Designing a minibinder against L-ectoine synthase

The binder covered a patch of strands and loops on L-ectoine synthase, where proline, tyrosine, leucine and glycine offered packing surfaces among charged side chains.

Target sequence: MEIRSIKDITETEREVKGVGFTSFRVLLERDAMGFGLHKTVIPKGGPYRWHYENHLEACYCIKGSGIITELETGREHLIEVDTTYILNDHDDHTFEALEDVVLISVFNPPVIGKEVHNENGSYEI

Starting binder, a helical design of 67 residues: GEEEREEEERMIQRLVVMAMVEHHKTGSYSAFVEGYRSLPTEEAKELFLAYARNILTEKELQEFLAQ

The two are predicted to dock like this:
């Protein structure tokens, strides 16, 4: 059994800044749980295009609000507290934070932990 | 004031996202070009470009700018 809080990982290699977000990587591939678990902080801003071609993702909003846009259809969805968006087909999308947003993000498979987003929002291995 | 600036920023964000939707669907940059040209000030045009850089690849951005 392990306990890991955000204050345990702040200012460590598990805190990663991307384009438009900070990720606190609570569970990575090396933690051997079979999925990734991140706290994602998104300051007001955007749009950003985040496309995780190598991972399925579900993101649960615990603070703030934003708009996710499906690029395939042009459909826009309001994401607010207690809303989860589910990228179960490696969905290409944009995100705009209407205010500061905090998400709990689940990744399948887990991220390795050395990736940064490239300019088009994909993780590089 | 601050409210007007926020409304303009939000409008430009939406313009860029909708141009991206059209580009994703058709491969055309026409919505990016029309959106950019519709903006009345150089400051608004620069903000549009900053938002476009967040969502276009470098190759796509150069193709848009070549229009």

All structures and binding changes here were computed predictions, and none was measured in the lab. Each variant was built from, and compared with, the best design so far, called the reference.

1. With R14→Y/L56→A/E60→Y, the complex was predicted to form far less readily. Binder R14 and E60 had only grazed target E96 and R49, respectively, and binder L56 had no steady partner. The variant could not be placed reliably, which those sparse contacts did not explain.

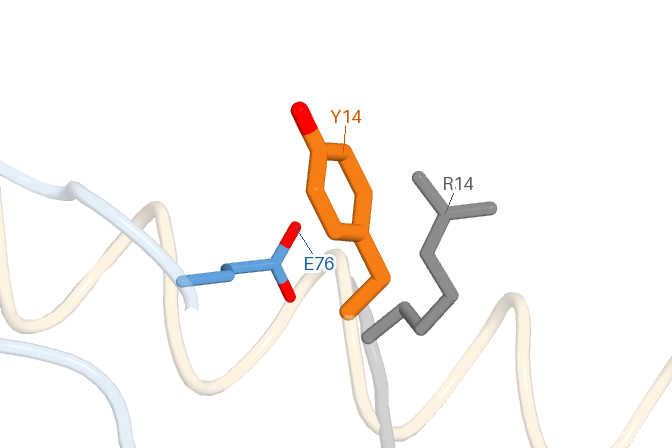
R14→Y beside target E76, with the old side chain gray, the new one orange and the target's residues blue. Here and below, any dashes link polar atoms that lie close in one sampled model; the description keeps to bonds found in a majority of the models.

2. Bearing Q13→R/A31→V/I55→L, the binder was predicted to bind less strongly. Position 13 traded a hydrogen bond to the target's G46 backbone for a salt bridge with E96. Binder R10 lost its own bridge to that glutamate, suggesting competition between the arginines. Binder L55 kept the packing but lacked the backbone hydrogen bond to target R49.

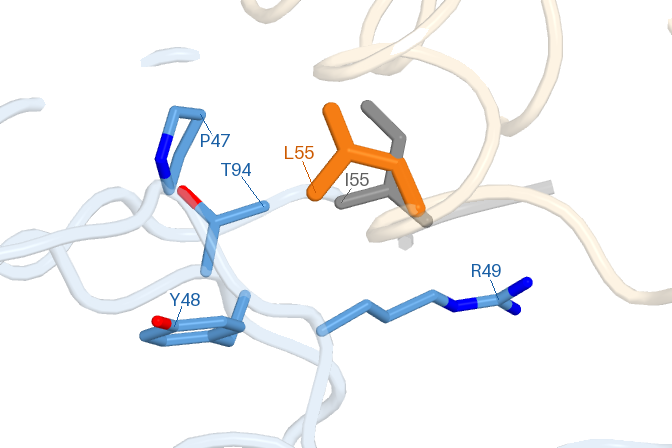
I55→L among target P47, Y48, R49 and T94.

3. For R10→M/V16→I/E58→L, binding was expected to fall sharply. Binder R10 had paired with target E96 and rested against L98, whereas uncharged methionine held neither. That loss may have outweighed the new packing of binder I16 against target P47.

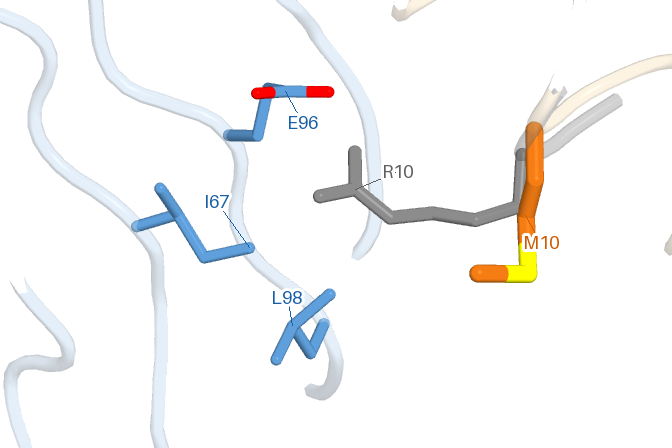
R10→M near target I67, E96 and L98.

4. The bottom line on V17→T/M18→Q/I55→L was essentially unchanged predicted binding, and the swaps were not kept. Binder T17 held target T69 but released P47 and E96, while binder Q18 gained a hydrogen bond to target E76. Binder L55 reached target T94 but lost the bond to R49. Gains and losses possibly cancelled.

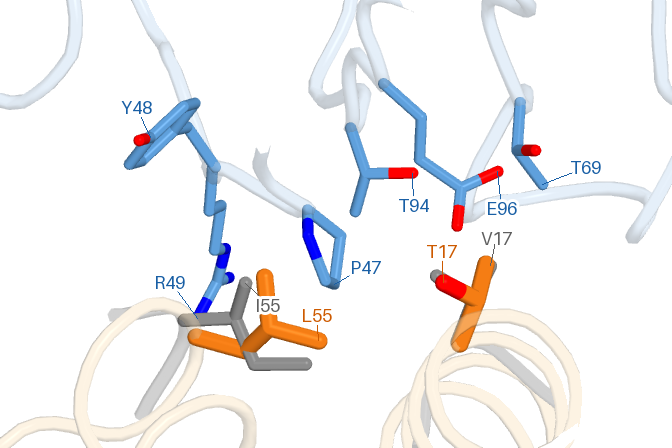
I55→L/V17→T with target P47, Y48, R49, T69, T94 and E96.

5. After Q13→M/V16→S/L56→E, the complex was expected to form much less readily, and no dependable arrangement emerged. Methionine's side chain could not replace the hydrogen bond from binder Q13 to target G46, though either accompanying swap could have been responsible.

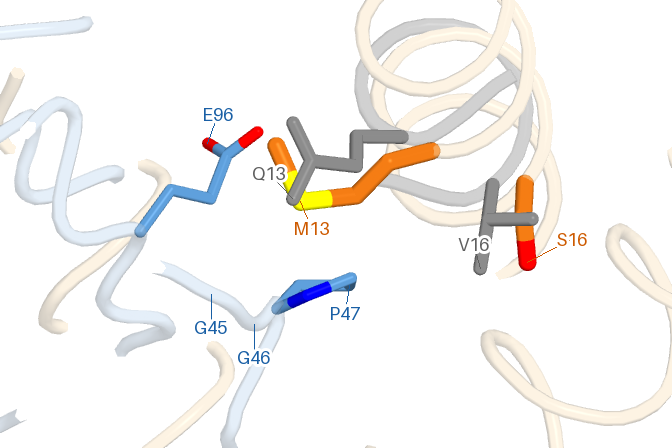
Q13→M/V16→S overlaid on the reference pose, near target G45, G46, P47 and E96.

6. Carrying Q13→R/V16→A/G35→A, the modelled binder bound less strongly. Binder R13 again exchanged target G46 for a salt bridge with E96. As in variant 2, binder E6 lost target K44 and binder R10 lost target L98, hinting that the long arginine disturbed its surroundings.

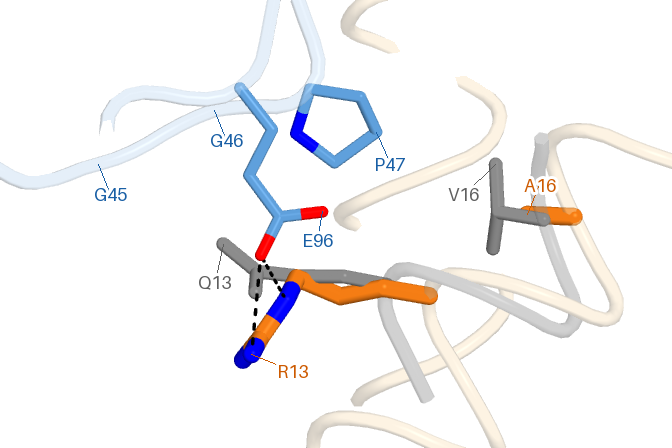
Q13→R/V16→A beside target G45, G46, P47 and E96.

7. For M18→I/H24→N/I55→M, binding was predicted to fall. Binder M55 preserved the isoleucine's contacts and added target T94. Binder N24 hydrogen-bonded to the target's L71 backbone instead of D92, so losing the histidine ring or its partner may have mattered.

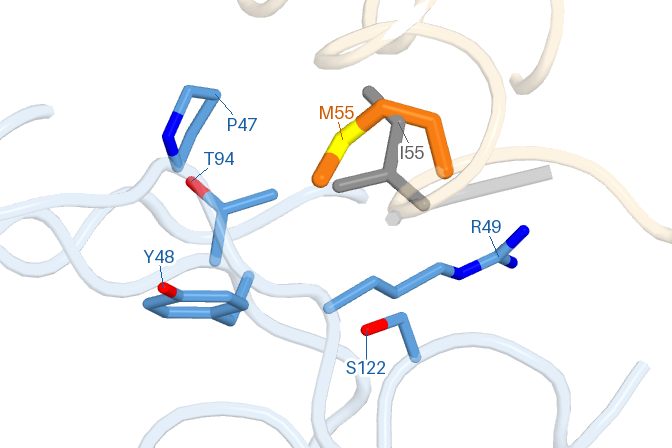
I55→M among target P47, Y48, R49, T94 and S122.

8. The computed verdict on I55→M/L56→R/E58→Q was far poorer binding, with no trustworthy placement. Methionine at 55 had fitted in variant 7, which cast suspicion on the other swaps, although neither binder L56 nor E58 had steadily touched the target.

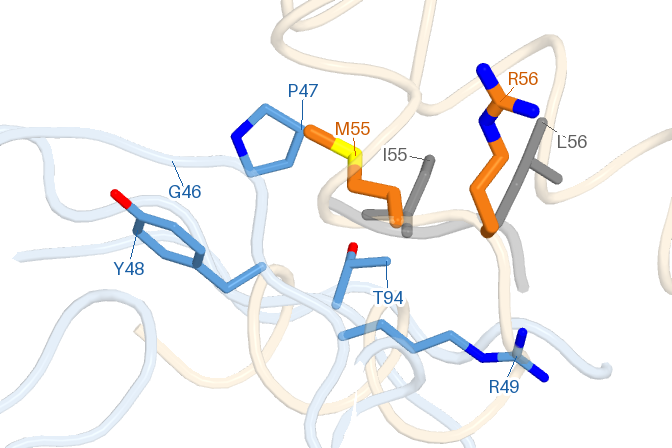
I55→M/L56→R overlaid on the reference pose, near target G46, P47, Y48, R49 and T94.

9. With V17→E/I55→M/L56→F, the complex was predicted to form far less readily, and its geometry was uncertain. Binder V17 had nestled against target P47, T69 and E96, so a glutamate there plausibly met both a poorly hydrated site and a like charge.

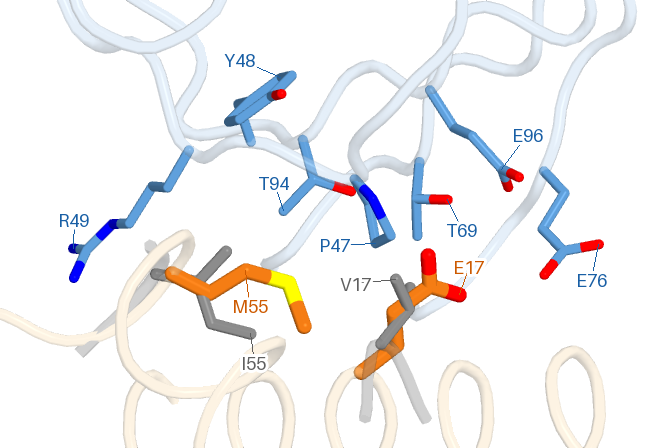
V17→E/I55→M with target residues including P47, R49, T69 and E96.

10. Bearing M11→L/M20→V/I55→L, the binder was expected to bind much less strongly and found no convincing position. Leucine at 55 had been tolerated in variant 4. Binder M20 had lain against target L71, which the shorter, branched valine may have failed to reach.

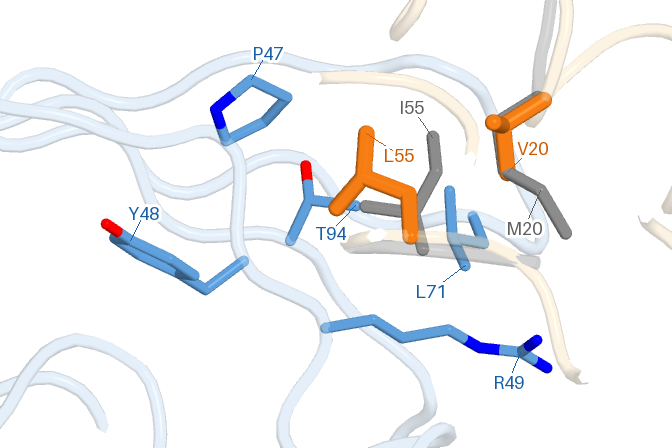
I55→L/M20→V overlaid on the reference pose, near target P47, Y48, R49, L71 and T94.

11. For R10→K/V17→I/Y51→Q, predicted binding fell steeply, leaving no reliable contacts to inspect. The ring of binder Y51, in helix 3, had covered target G46 and P47. Glutamine offered no comparable flat face, but both conservative swaps also altered interface residues.

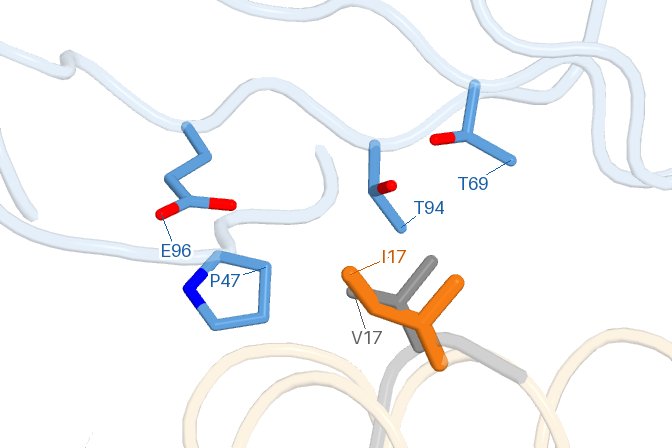
V17→I near target P47, T69, T94 and E96.

12. The bottom line on V21→I/R53→Q/N54→T was much poorer predicted binding. Binder I21 still met target G74, and binder T54 kept the hydrogen bond to the target's P47 backbone but left Y48. Binder Q13 and Y51 also stopped packing against target G46, suggesting a looser fit around that loop.

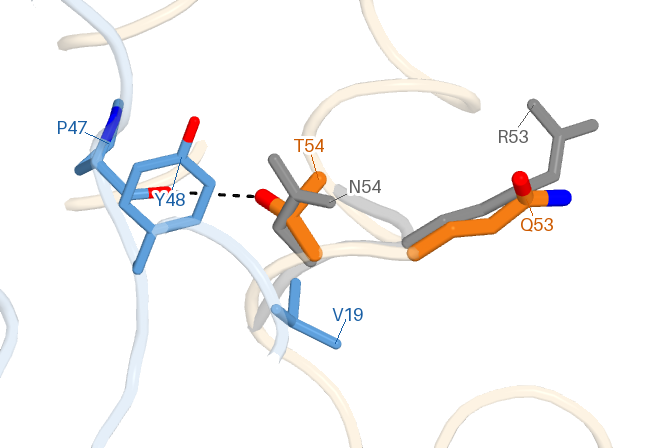
N54→T/R53→Q near target V19, P47 and Y48.

13. After Q13→A/M18→K/H24→F, the complex was predicted to form more readily, and this variant became the reference. In helix 1, binder F24 gave up a hydrogen bond to target D92 but spread across L71, E72 and D92, while binder K25 settled against target T73. The broader packing may have outweighed the contacts lost at position 13, although no swap was tested alone.

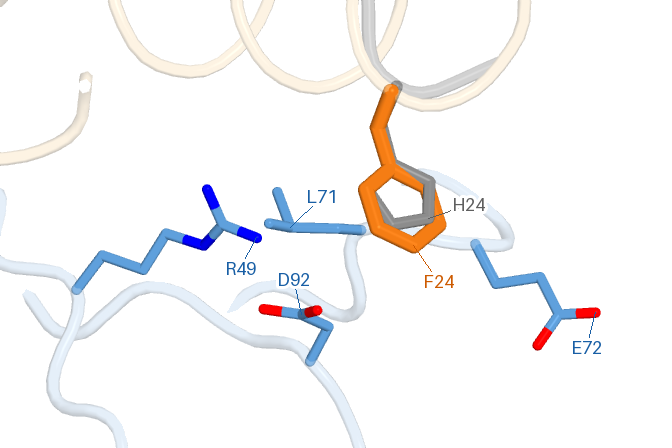
H24→F among target R49, L71, E72 and D92.

14. Carrying R10→K/M20→R/N54→T, the modelled binder bound far less strongly and could not be positioned with confidence. Arginine put a charge where binder M20 had met the nonpolar target L71, and threonine at 54 had previously lost target Y48. Either could have contributed.

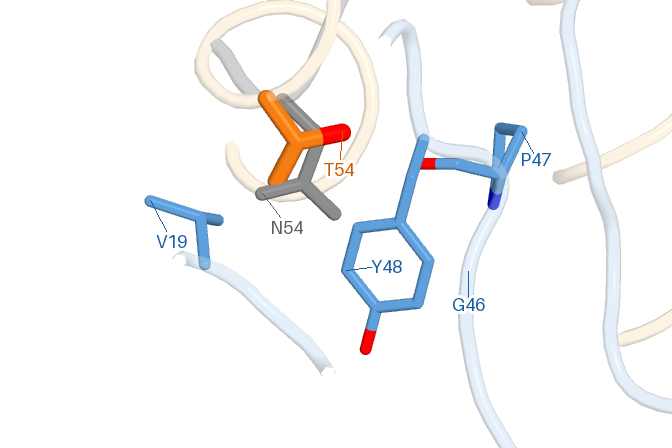
N54→T overlaid on the reference pose, near target V19, G46, P47 and Y48.

15. For A13→V/V21→E/K25→Q, binding was expected to drop markedly. Binder V13 gained packing against target P47 and E96, and position 25 moved its hydrogen bonding from the backbone of target T73 to L71 and E72. Binder E21, however, sat close to target E76, making repulsion a plausible cause.

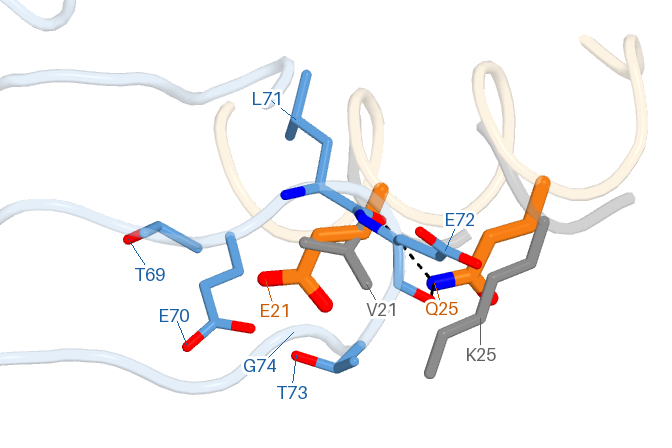
K25→Q/V21→E along target residues T69 to G74.

16. The computed verdict on E6→D/R10→E/F24→Y was improved binding, and all three swaps entered the reference. Binder Y24 kept the ring packing and restored a hydrogen bond to target D92, a good partner for its hydroxyl. Binder D6 lost the salt bridge to target K44, but binder G1 and R5 gained hydrogen bonds to target D100 and G45, respectively. The benefit could have come from the tyrosine, the newly engaged N-terminal loop, or both.

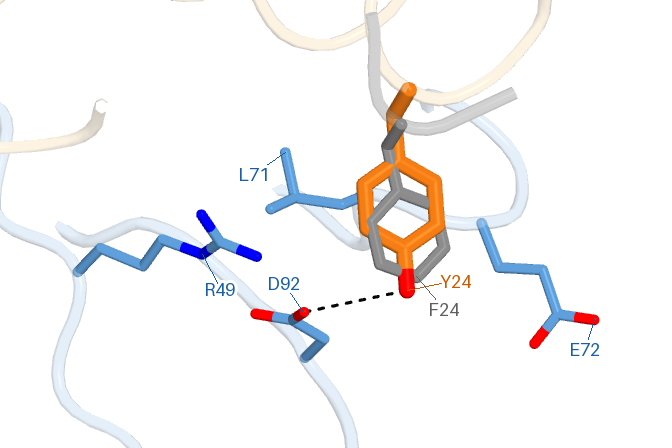
F24→Y among target R49, L71, E72 and D92.

17. With R5→Q/R14→K/M20→S, the complex was expected to form far less readily. Binder R5 had gripped target G45, G46 and L98, and binder R14 had bridged target E76 and E96. Neither replacement held a steady contact, binder S20 only brushed target L71, and the binder shifted. Positive charge alone apparently did not suffice at 14 in this setting.

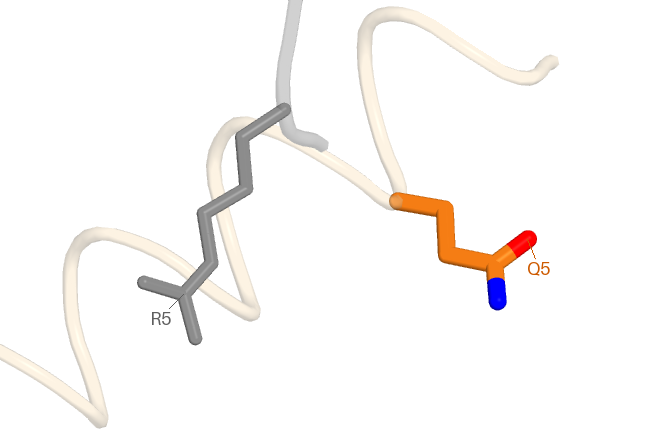
R5→Q with the reference overlaid on the new pose, and no target residue near enough to draw.

18. Bearing R5→V/R14→N/N54→F, the binder was predicted to bind much less strongly. Binder F54 lay against target V19 and Y48, but both arginines' networks vanished and the binder again moved. The added aromatic packing seemingly could not compensate.

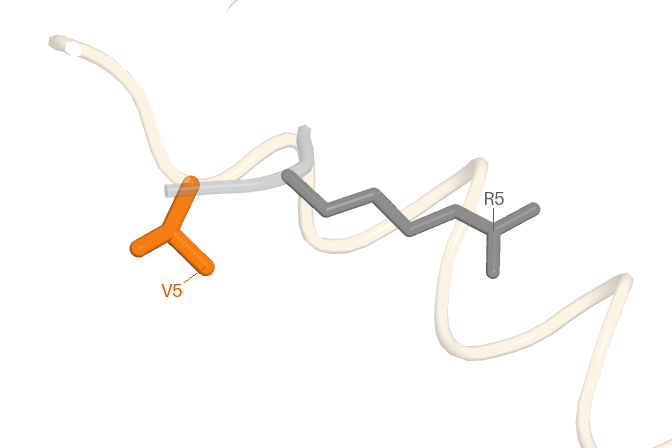
R5→V with the reference overlaid on the new pose, and no target residue within drawing range.

The best design was variant 16, predicted to bind far better than the start and carrying E6→D/R10→E/Q13→A/M18→K/H24→Y.

Final sequence: GEEERDEEEEMIARLVVKAMVEHYKTGSYSAFVEGYRSLPTEEAKELFLAYARNILTEKELQEFLAQ

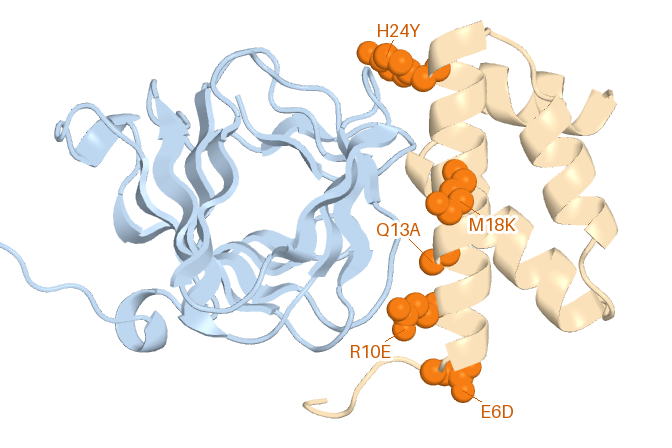
The final complex, with the target pale blue, the binder pale orange and side chains that differ from the start as orange spheres.

The predictions favored a nonpolar stripe on helix 1, with binder V17, M20 and V21 covering target P47, T69, L71 and G74. At its end they favored an aromatic residue at 24, with tyrosine also bonding to target D92. In helix 3, binder Y51, N54 and I55 held target G46 to R49 through packing and hydrogen bonds involving the backbone. Long basic side chains completed the interface: binder R5 on the target's glycine loop, R14 between target E76 and E96, and binder K18 beside target E76.

The predictions disfavored variants with glutamate at binder positions 17 or 21, arginine at 13, or replacements for R5, R14, M20 or N54. Every variant that changed binder L56 also lost a reliable placement, perhaps because that leucine supported the fold. Since swaps always came in groups, these preferences for single positions remained inferences.